Designing a nanobody against a RelE/ParE family toxin

The binder covers one face of a helix, nearby nonpolar side chains and the N-terminus of its target, a type II toxin-antitoxin system RelE/ParE family toxin from Sphingobacteriaceae. All structures and changes in binding described here are predictions, not measurements.

Target sequence: MFNIHLLTAAEDEFSAAYDWYQNQQSELDNKFYHEISHYLSIIEINLYQFPVKYSEEFRSASINTFPFLIIYWIDEINQTVLVASIFHTSRDPKYF

Starting nanobody: QVQLVETGGGLVQAGGSLRLSCAASGNTSGILYMGWFRQAPGKQRELVAAIFPDGVADYADSVKGRFTISRDNTKGSVYLQMNSLKPEDTAVYYCAARVLGAGLGRLLYWGRGTQVTVSS

Computed backbone of the complex, before any changes:
């Protein structure tokens, strides 16, 4: 079974978005948190479900209810999913 | 802290059916999904089926069309209905729960397993 590991950039991006939603509307931070947690579980269960983007190694899961992508790659040797970014879709994708 | 107890394993002839049950207890409020894994002698443990809180299920290719995972929201139990059993389905079947930890941390709990043996 593969384990999820968030790289520091992804952790920081999640925390910043969580704090931003907390200041916008009641319970929106918790909805965002739950949705990200749910998509990480989808990825964990079906590693290859989401399409390869930007390179042959990175995959992108689009979040239905928030303008974010989960960008990840699969380390098969260590049985780990490495989450590189929780990326706001309004940013220029060339930064990947 | 989640405890998982499997029941329903046993010996069955090929072509037969079994139903496994998994009861979860303890702090179950953070369960992200529950599922069944199996391990045959000399092989690695593999995912058989998983079910999310919204009822969406996912299956290994080797069991699609034969096995059905379900949940009972009133009892907090998860079931695996195994039909058209084959000798290659022989394994110890483990219930598992993925549980939300601190932040985006994720914890994995296992039951002790139940033996399923399919004779030819």
């Amino acid at each position: 079974m593969f384990n999820i590991h968030l790289l520091t950039a992804a952790e920081d991006e999640f925390s910043a978005a969580y704090d931003w939603y907390q200041n916008q509307q009641s319970e929106l931070d918790n909805k965002f948190y739950h949705e990200i947690s749910h998509y990480l579980s989808i990825i964990e269960i079906n590693l290859y479900q989401f399409p390869v983007k930007y390179s042959e190694e990175f995959r992108s899961a689009s979040i239905n209810t928030f303008p974010f992508l989960i960008i990840y790659w699969i380390d098969e040797i260590n049985q780990t999913v490495l989450v590189a970014s929780i990326f706001h879709t309004s940013r220029d994708p060339k930064y990947f | 802290q989640v405890q998982l107890v499997e029941t329903g394993g046993g010996l069955v002839q090929a072509g037969g059916s079994l139903r496994l049950s998994c009861a979860a207890s303890g702090n179950t409020s953070g369960i992200l999904y529950m599922g069944w894994f199996r391990q045959a002698p000399g092989k690695q443990r593999e995912l058989v089926a998983a079910i999310f809180p919204d009822g969406v299920a996912d299956y290994a290719d080797s069991v699609k069309g034969r096995f059905t995972i379900s949940r009972d929201n009133t009892k907090g139990s998860v079931y695996l209905q195994m039909n058209s059993l084959k000798p290659e389905d022989t394994a110890v079947y483990y219930c598992a729960a993925r549980v939300l930890g601190a932040g985006l941390g994720r914890l994995l709990y296992w039951g002790r397993g139940t033996q399923v043996t399919v004779s030819s």

Numbering is sequential along each chain, without an antibody scheme. Edits are always to the binder, and each design is compared with the template, the best design so far.

What happens with L32Q + Y33V in CDR1? Predicted affinity falls sharply, and no reliable pose emerges. In the template, binder Leu32 only grazes target Ser37 and Ser41, while binder Tyr33 lies against target Ser41, Glu44 and Ile45 and hydrogen-bonds to Glu44. Valine lacks that reach and hydroxyl, a plausible cause, though the edits are not separated.

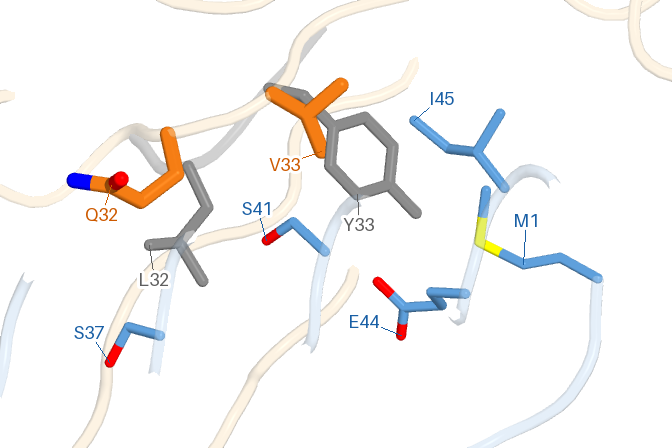
Y33V + L32Q near target Ser37, Ser41, Glu44 and Ile45, with old side chains gray, new ones orange and target residues blue. Dashes in these pictures mark polar contacts in a single prediction; the text follows the consensus of the predictions, so the two can differ.

How does L100P in CDR3 fare? It is predicted to improve binding and becomes the template. Leucine rested on target Tyr33, which proline scarcely reaches. Hydrogen bonds appear elsewhere, from binder Asp58 to target Asn46, binder Arg98 to the target Phe2 backbone, and binder Arg106 to target Ser37. Proline restricts the backbone and may hold the loop in a helpful shape.

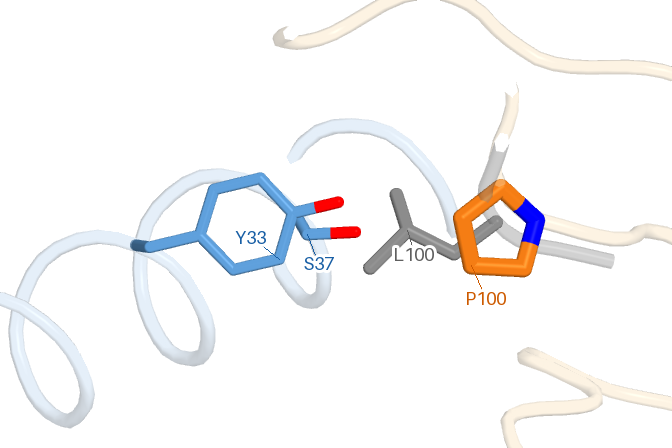
L100P beside target Tyr33 and Ser37.

What about Y33I + L108Y? The pair is expected to reduce affinity greatly, leaving the pose uncertain. Isoleucine cannot make binder Tyr33's hydrogen bond to target Glu44, and a bulkier ring replaces the CDR3 leucine that lay on target Met1. Either could be responsible, though Tyr33 is missing from both poorly scoring designs so far.

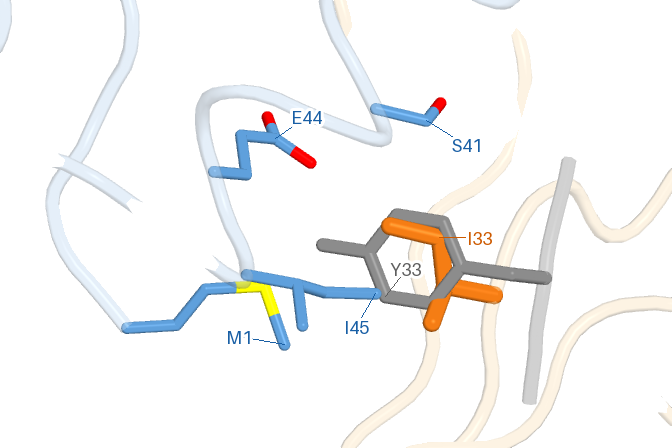
Y33I with target Met1, Ser41, Glu44 and Ile45.

Does V56I in CDR2 make a difference? Predicted affinity is essentially unchanged, so the template stays. Neither valine nor the slightly larger isoleucine keeps steady contact with the target here.

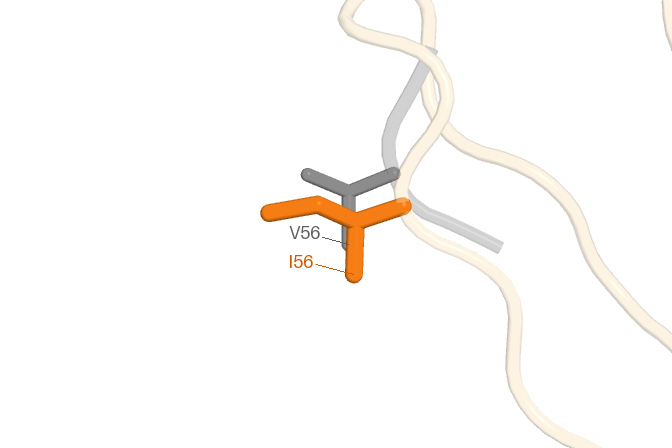
V56I, with no target residue close enough to draw.

What follows from R98N + L104G + R106K in CDR3? These edits are predicted to impair binding severely, and the binder has no dependable pose. Both arginines formed salt bridges with target Glu44, with Arg98 also hydrogen-bonding to target Phe2 and Asn3, and Arg106 to target Ser37 and Ser41. Binder Leu104 nestled among target Leu6, Phe14, Tyr33, Ile36 and Leu40. Asparagine drops a charge, glycine removes a greasy side chain and lysine offers fewer hydrogen bonds, so no single cause stands out.

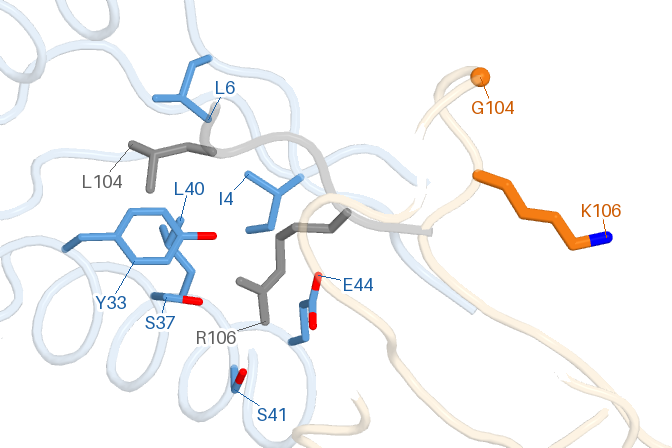
R106K + L104G, laid onto the earlier design's pose, near target Leu6, Tyr33, Ser37, Leu40, Ser41 and Glu44.

Where does F52L + V56I + D58G in CDR2 lead? The combination is predicted to boost binding, and all three edits are carried forward. Leu52 keeps phenylalanine's contacts with target Ser41 and Ile45 but gives up His38 and Ile42, while binder Ile56 now reaches Ile42. Gly58 loses aspartate's packing on target Ile45 and its hydrogen bond to Asn46, and the backbone of binder Ala57 bonds to Asn46 instead. Binder Leu47 slips off Ile45. Smaller side chains may let CDR2 settle differently against the helix.

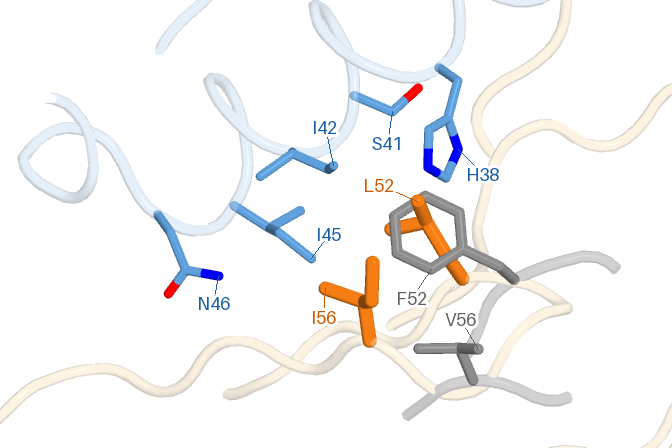
F52L + V56I facing target His38, Ser41, Ile42, Ile45 and Asn46.

What is the effect of A57T + L108D? Predicted affinity rises, making this the template. Thr57 keeps the backbone bond to target Asn46, and Asp108 touches target Met1 as leucine did. Binder Arg98 and Trp110 now also lie against Met1, and binder Leu104 against target Ser37, while Arg98 loses target Asn3 and binder Arg106 loses target Leu40. These shifts do not reveal which edit helps.

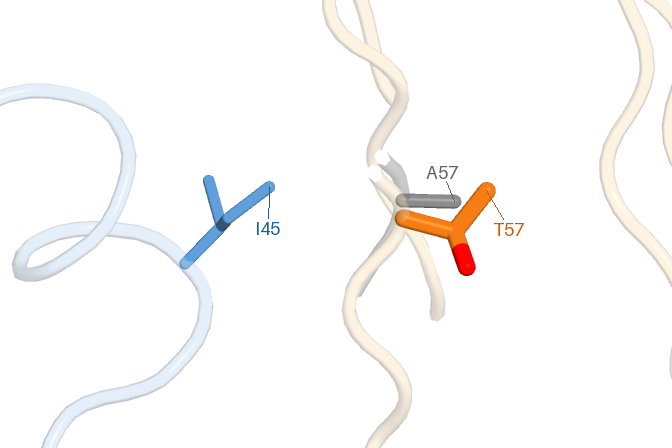
A57T near target Ile45.

How does G58T + P100G + D108L compare? It is predicted to diminish binding. Thr58 presses on target Ile45 and hydrogen-bonds to its backbone, but binder Thr57 loses its bond to target Asn46. Gly100 has no steady contact, and Leu108 still touches target Met1, though binder Arg98 no longer does. Despite some added contacts from both CDR3 arginines, a displaced CDR2 or a floppier CDR3 may cost more.

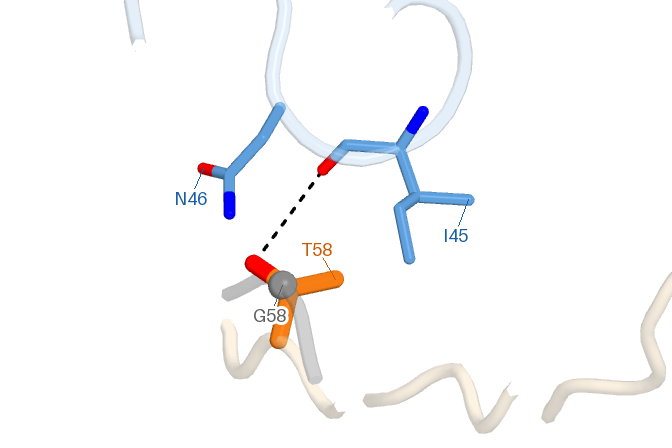
G58T beside target Ile45 and Asn46.

And G58D + P100L? Predicted affinity falls steeply with these two starting residues restored. Asp58 lies against target Ile45 and Asn46, and Leu100 against target Tyr33, both closer contacts than before. Yet the Thr57 backbone bond to Asn46 disappears again, suggesting that a side chain at binder position 58 obstructs it. Losing the proline may also contribute.

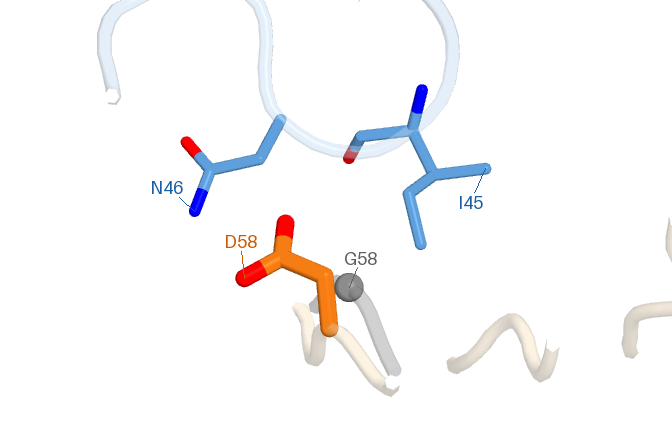
G58D beside target Ile45 and Asn46.

What comes of L52P + Y59K + L104V? The set is expected to reduce affinity substantially. Pro52 still meets target Ile45, but Lys59 loses tyrosine's light touch on target Ile45 and Asn46. The shorter Val104 trades target Ile36 and Ser37 for Leu6. Binder Ile56 also leaves target Ile42, and binder Thr57 loses its bond to Asn46, so a distorted CDR2 is one possible cause.

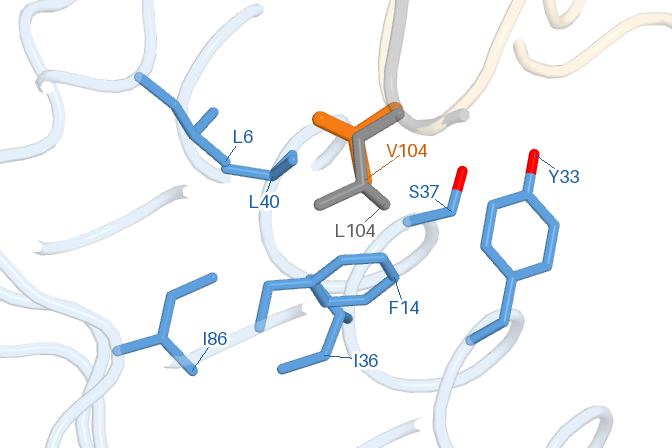
L104V among target Leu6, Phe14, Tyr33, Ile36, Ser37 and Leu40.

How does L104F do? Predicted binding holds about level, and the template keeps leucine. Phenylalanine retains the contacts with target Phe14, Tyr33, Ile36, Ser37 and Leu40 and adds Leu6. This largely nonpolar patch seems to accept a ring without rewarding it.

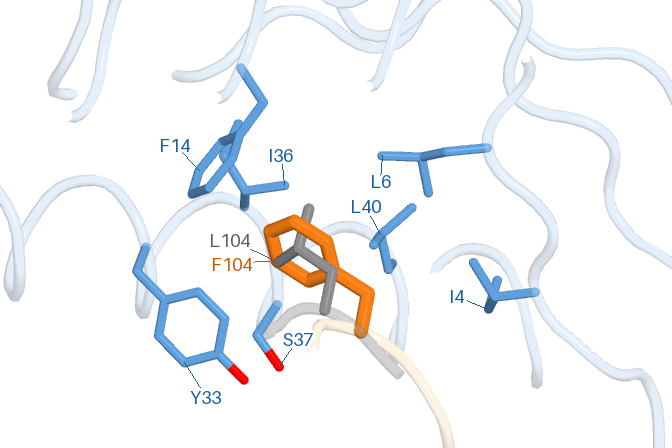
L104F among target Leu6, Phe14, Tyr33, Ile36, Ser37 and Leu40.

Does I56V change anything? Predicted affinity hardly moves, and isoleucine stays. Isoleucine sat against target Ile42, whereas valine just brushes Ile42, Ile45 and Asn46. Isoleucine alone is therefore unlikely to explain the earlier CDR2 gain.

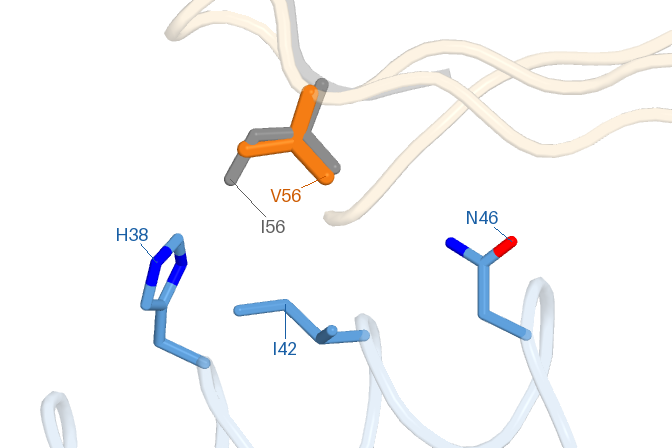
I56V near target His38, Ile42 and Asn46.

What does R98H do? It is predicted to impair binding. Histidine still touches target Met1 but loses the Phe2 backbone bond and the Glu44 salt bridge, probably because it is shorter and mostly uncharged. A new hydrogen bond from binder Gln44 to target Gln79 does not appear to compensate.

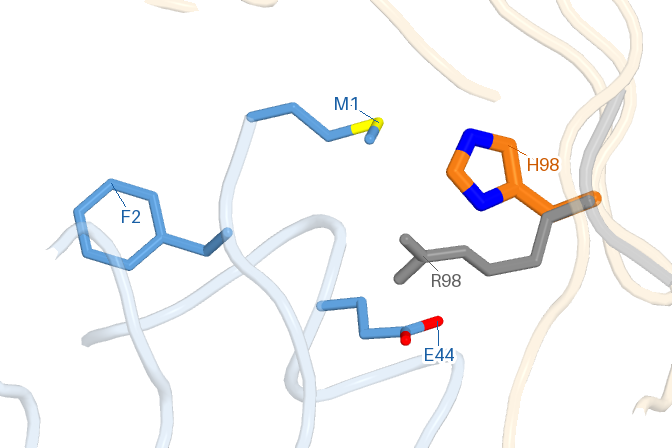
R98H with target Met1, Phe2 and Glu44.

And R98K? Predicted affinity stays much the same, so arginine is retained. Lysine keeps the contacts with target Met1 and the Phe2 backbone and adds a bond to Asn3, while binder Arg106 gains packing on target Leu40 and Ser41. This position's salt bridge to Glu44 is gone, which suggests that a long, positive side chain reaching Phe2 matters more than that pairing.

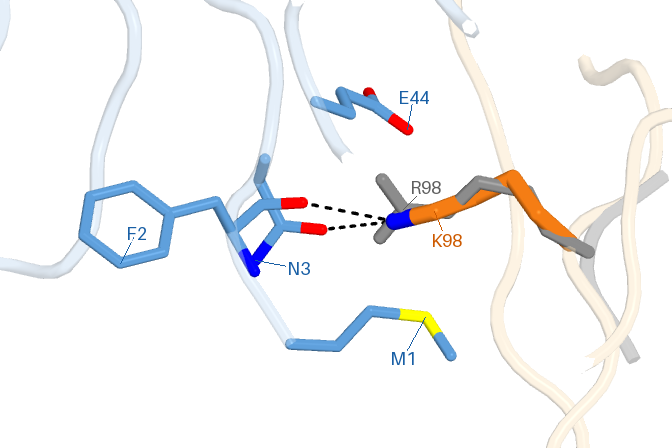
R98K with target Met1, Phe2, Asn3 and Glu44.

What results from L32N + R98F? The pair is predicted to diminish binding greatly. Asn32 turns a faint contact with target Ser37 into a hydrogen bond. Phe98, however, cannot bond to target Phe2 or Glu44 and only skims Met1, which binder Asp108 also leaves. This fits the histidine result, although Asn32 may share the blame.

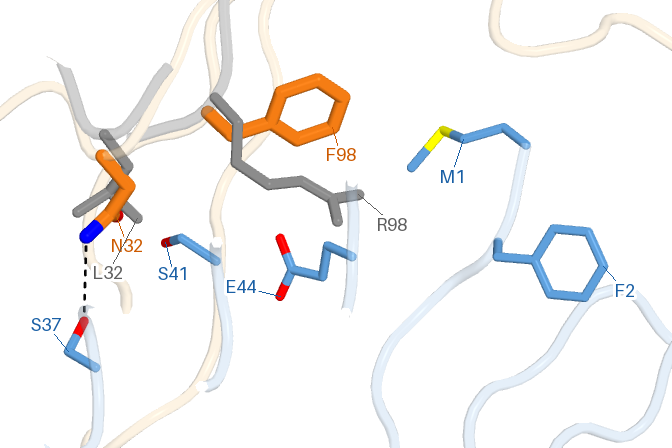
R98F + L32N near target Met1, Phe2, Ser37, Ser41 and Glu44.

How does L32F fare? Predicted affinity falls. The ring leans on target Ser37, which leucine only grazed, and binder Arg98 gains packing on target Glu44. However, binder Leu104 loses contact with Ser37 and binder Arg106 loses a hydrogen bond to it, so the added bulk probably crowds CDR3.

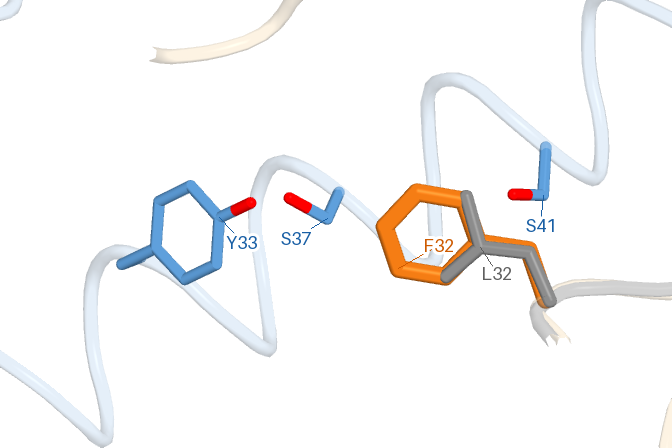
L32F near target Tyr33, Ser37 and Ser41.

The best design carries F52L + V56I + A57T + D58G + L100P + L108D. It is predicted to bind far better than the starting nanobody, with a confidently modelled interface.

Final nanobody: QVQLVETGGGLVQAGGSLRLSCAASGNTSGILYMGWFRQAPGKQRELVAAILPDGITGYADSVKGRFTISRDNTKGSVYLQMNSLKPEDTAVYYCAARVPGAGLGRLDYWGRGTQVTVSS

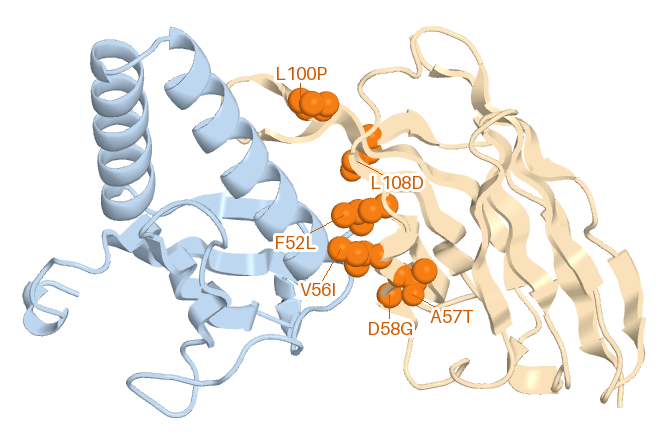
The whole final complex, with the target pale blue, the binder pale orange and side chains that differ from the start as orange spheres.

Against this target, the predictions favor a long, positive side chain at binder position 98, reaching the target's Phe2 backbone, and leucine or phenylalanine at 104, against target Phe14, Tyr33, Ile36 and Leu40. They support keeping binder Tyr33 and Arg106 around target Ser41 and Glu44, although neither is tested alone. Proline is favored over leucine at 100, apparently for loop shape.

In CDR2, the predictions favor nonpolar cover for target Ile45 and glycine at 58, which seems to let the backbone at 57 bond to target Asn46. Valine and isoleucine serve about equally at 56. They argue against a bulky ring at 32, histidine or phenylalanine at 98, and extra contacts that displace a neighbor's hydrogen bond.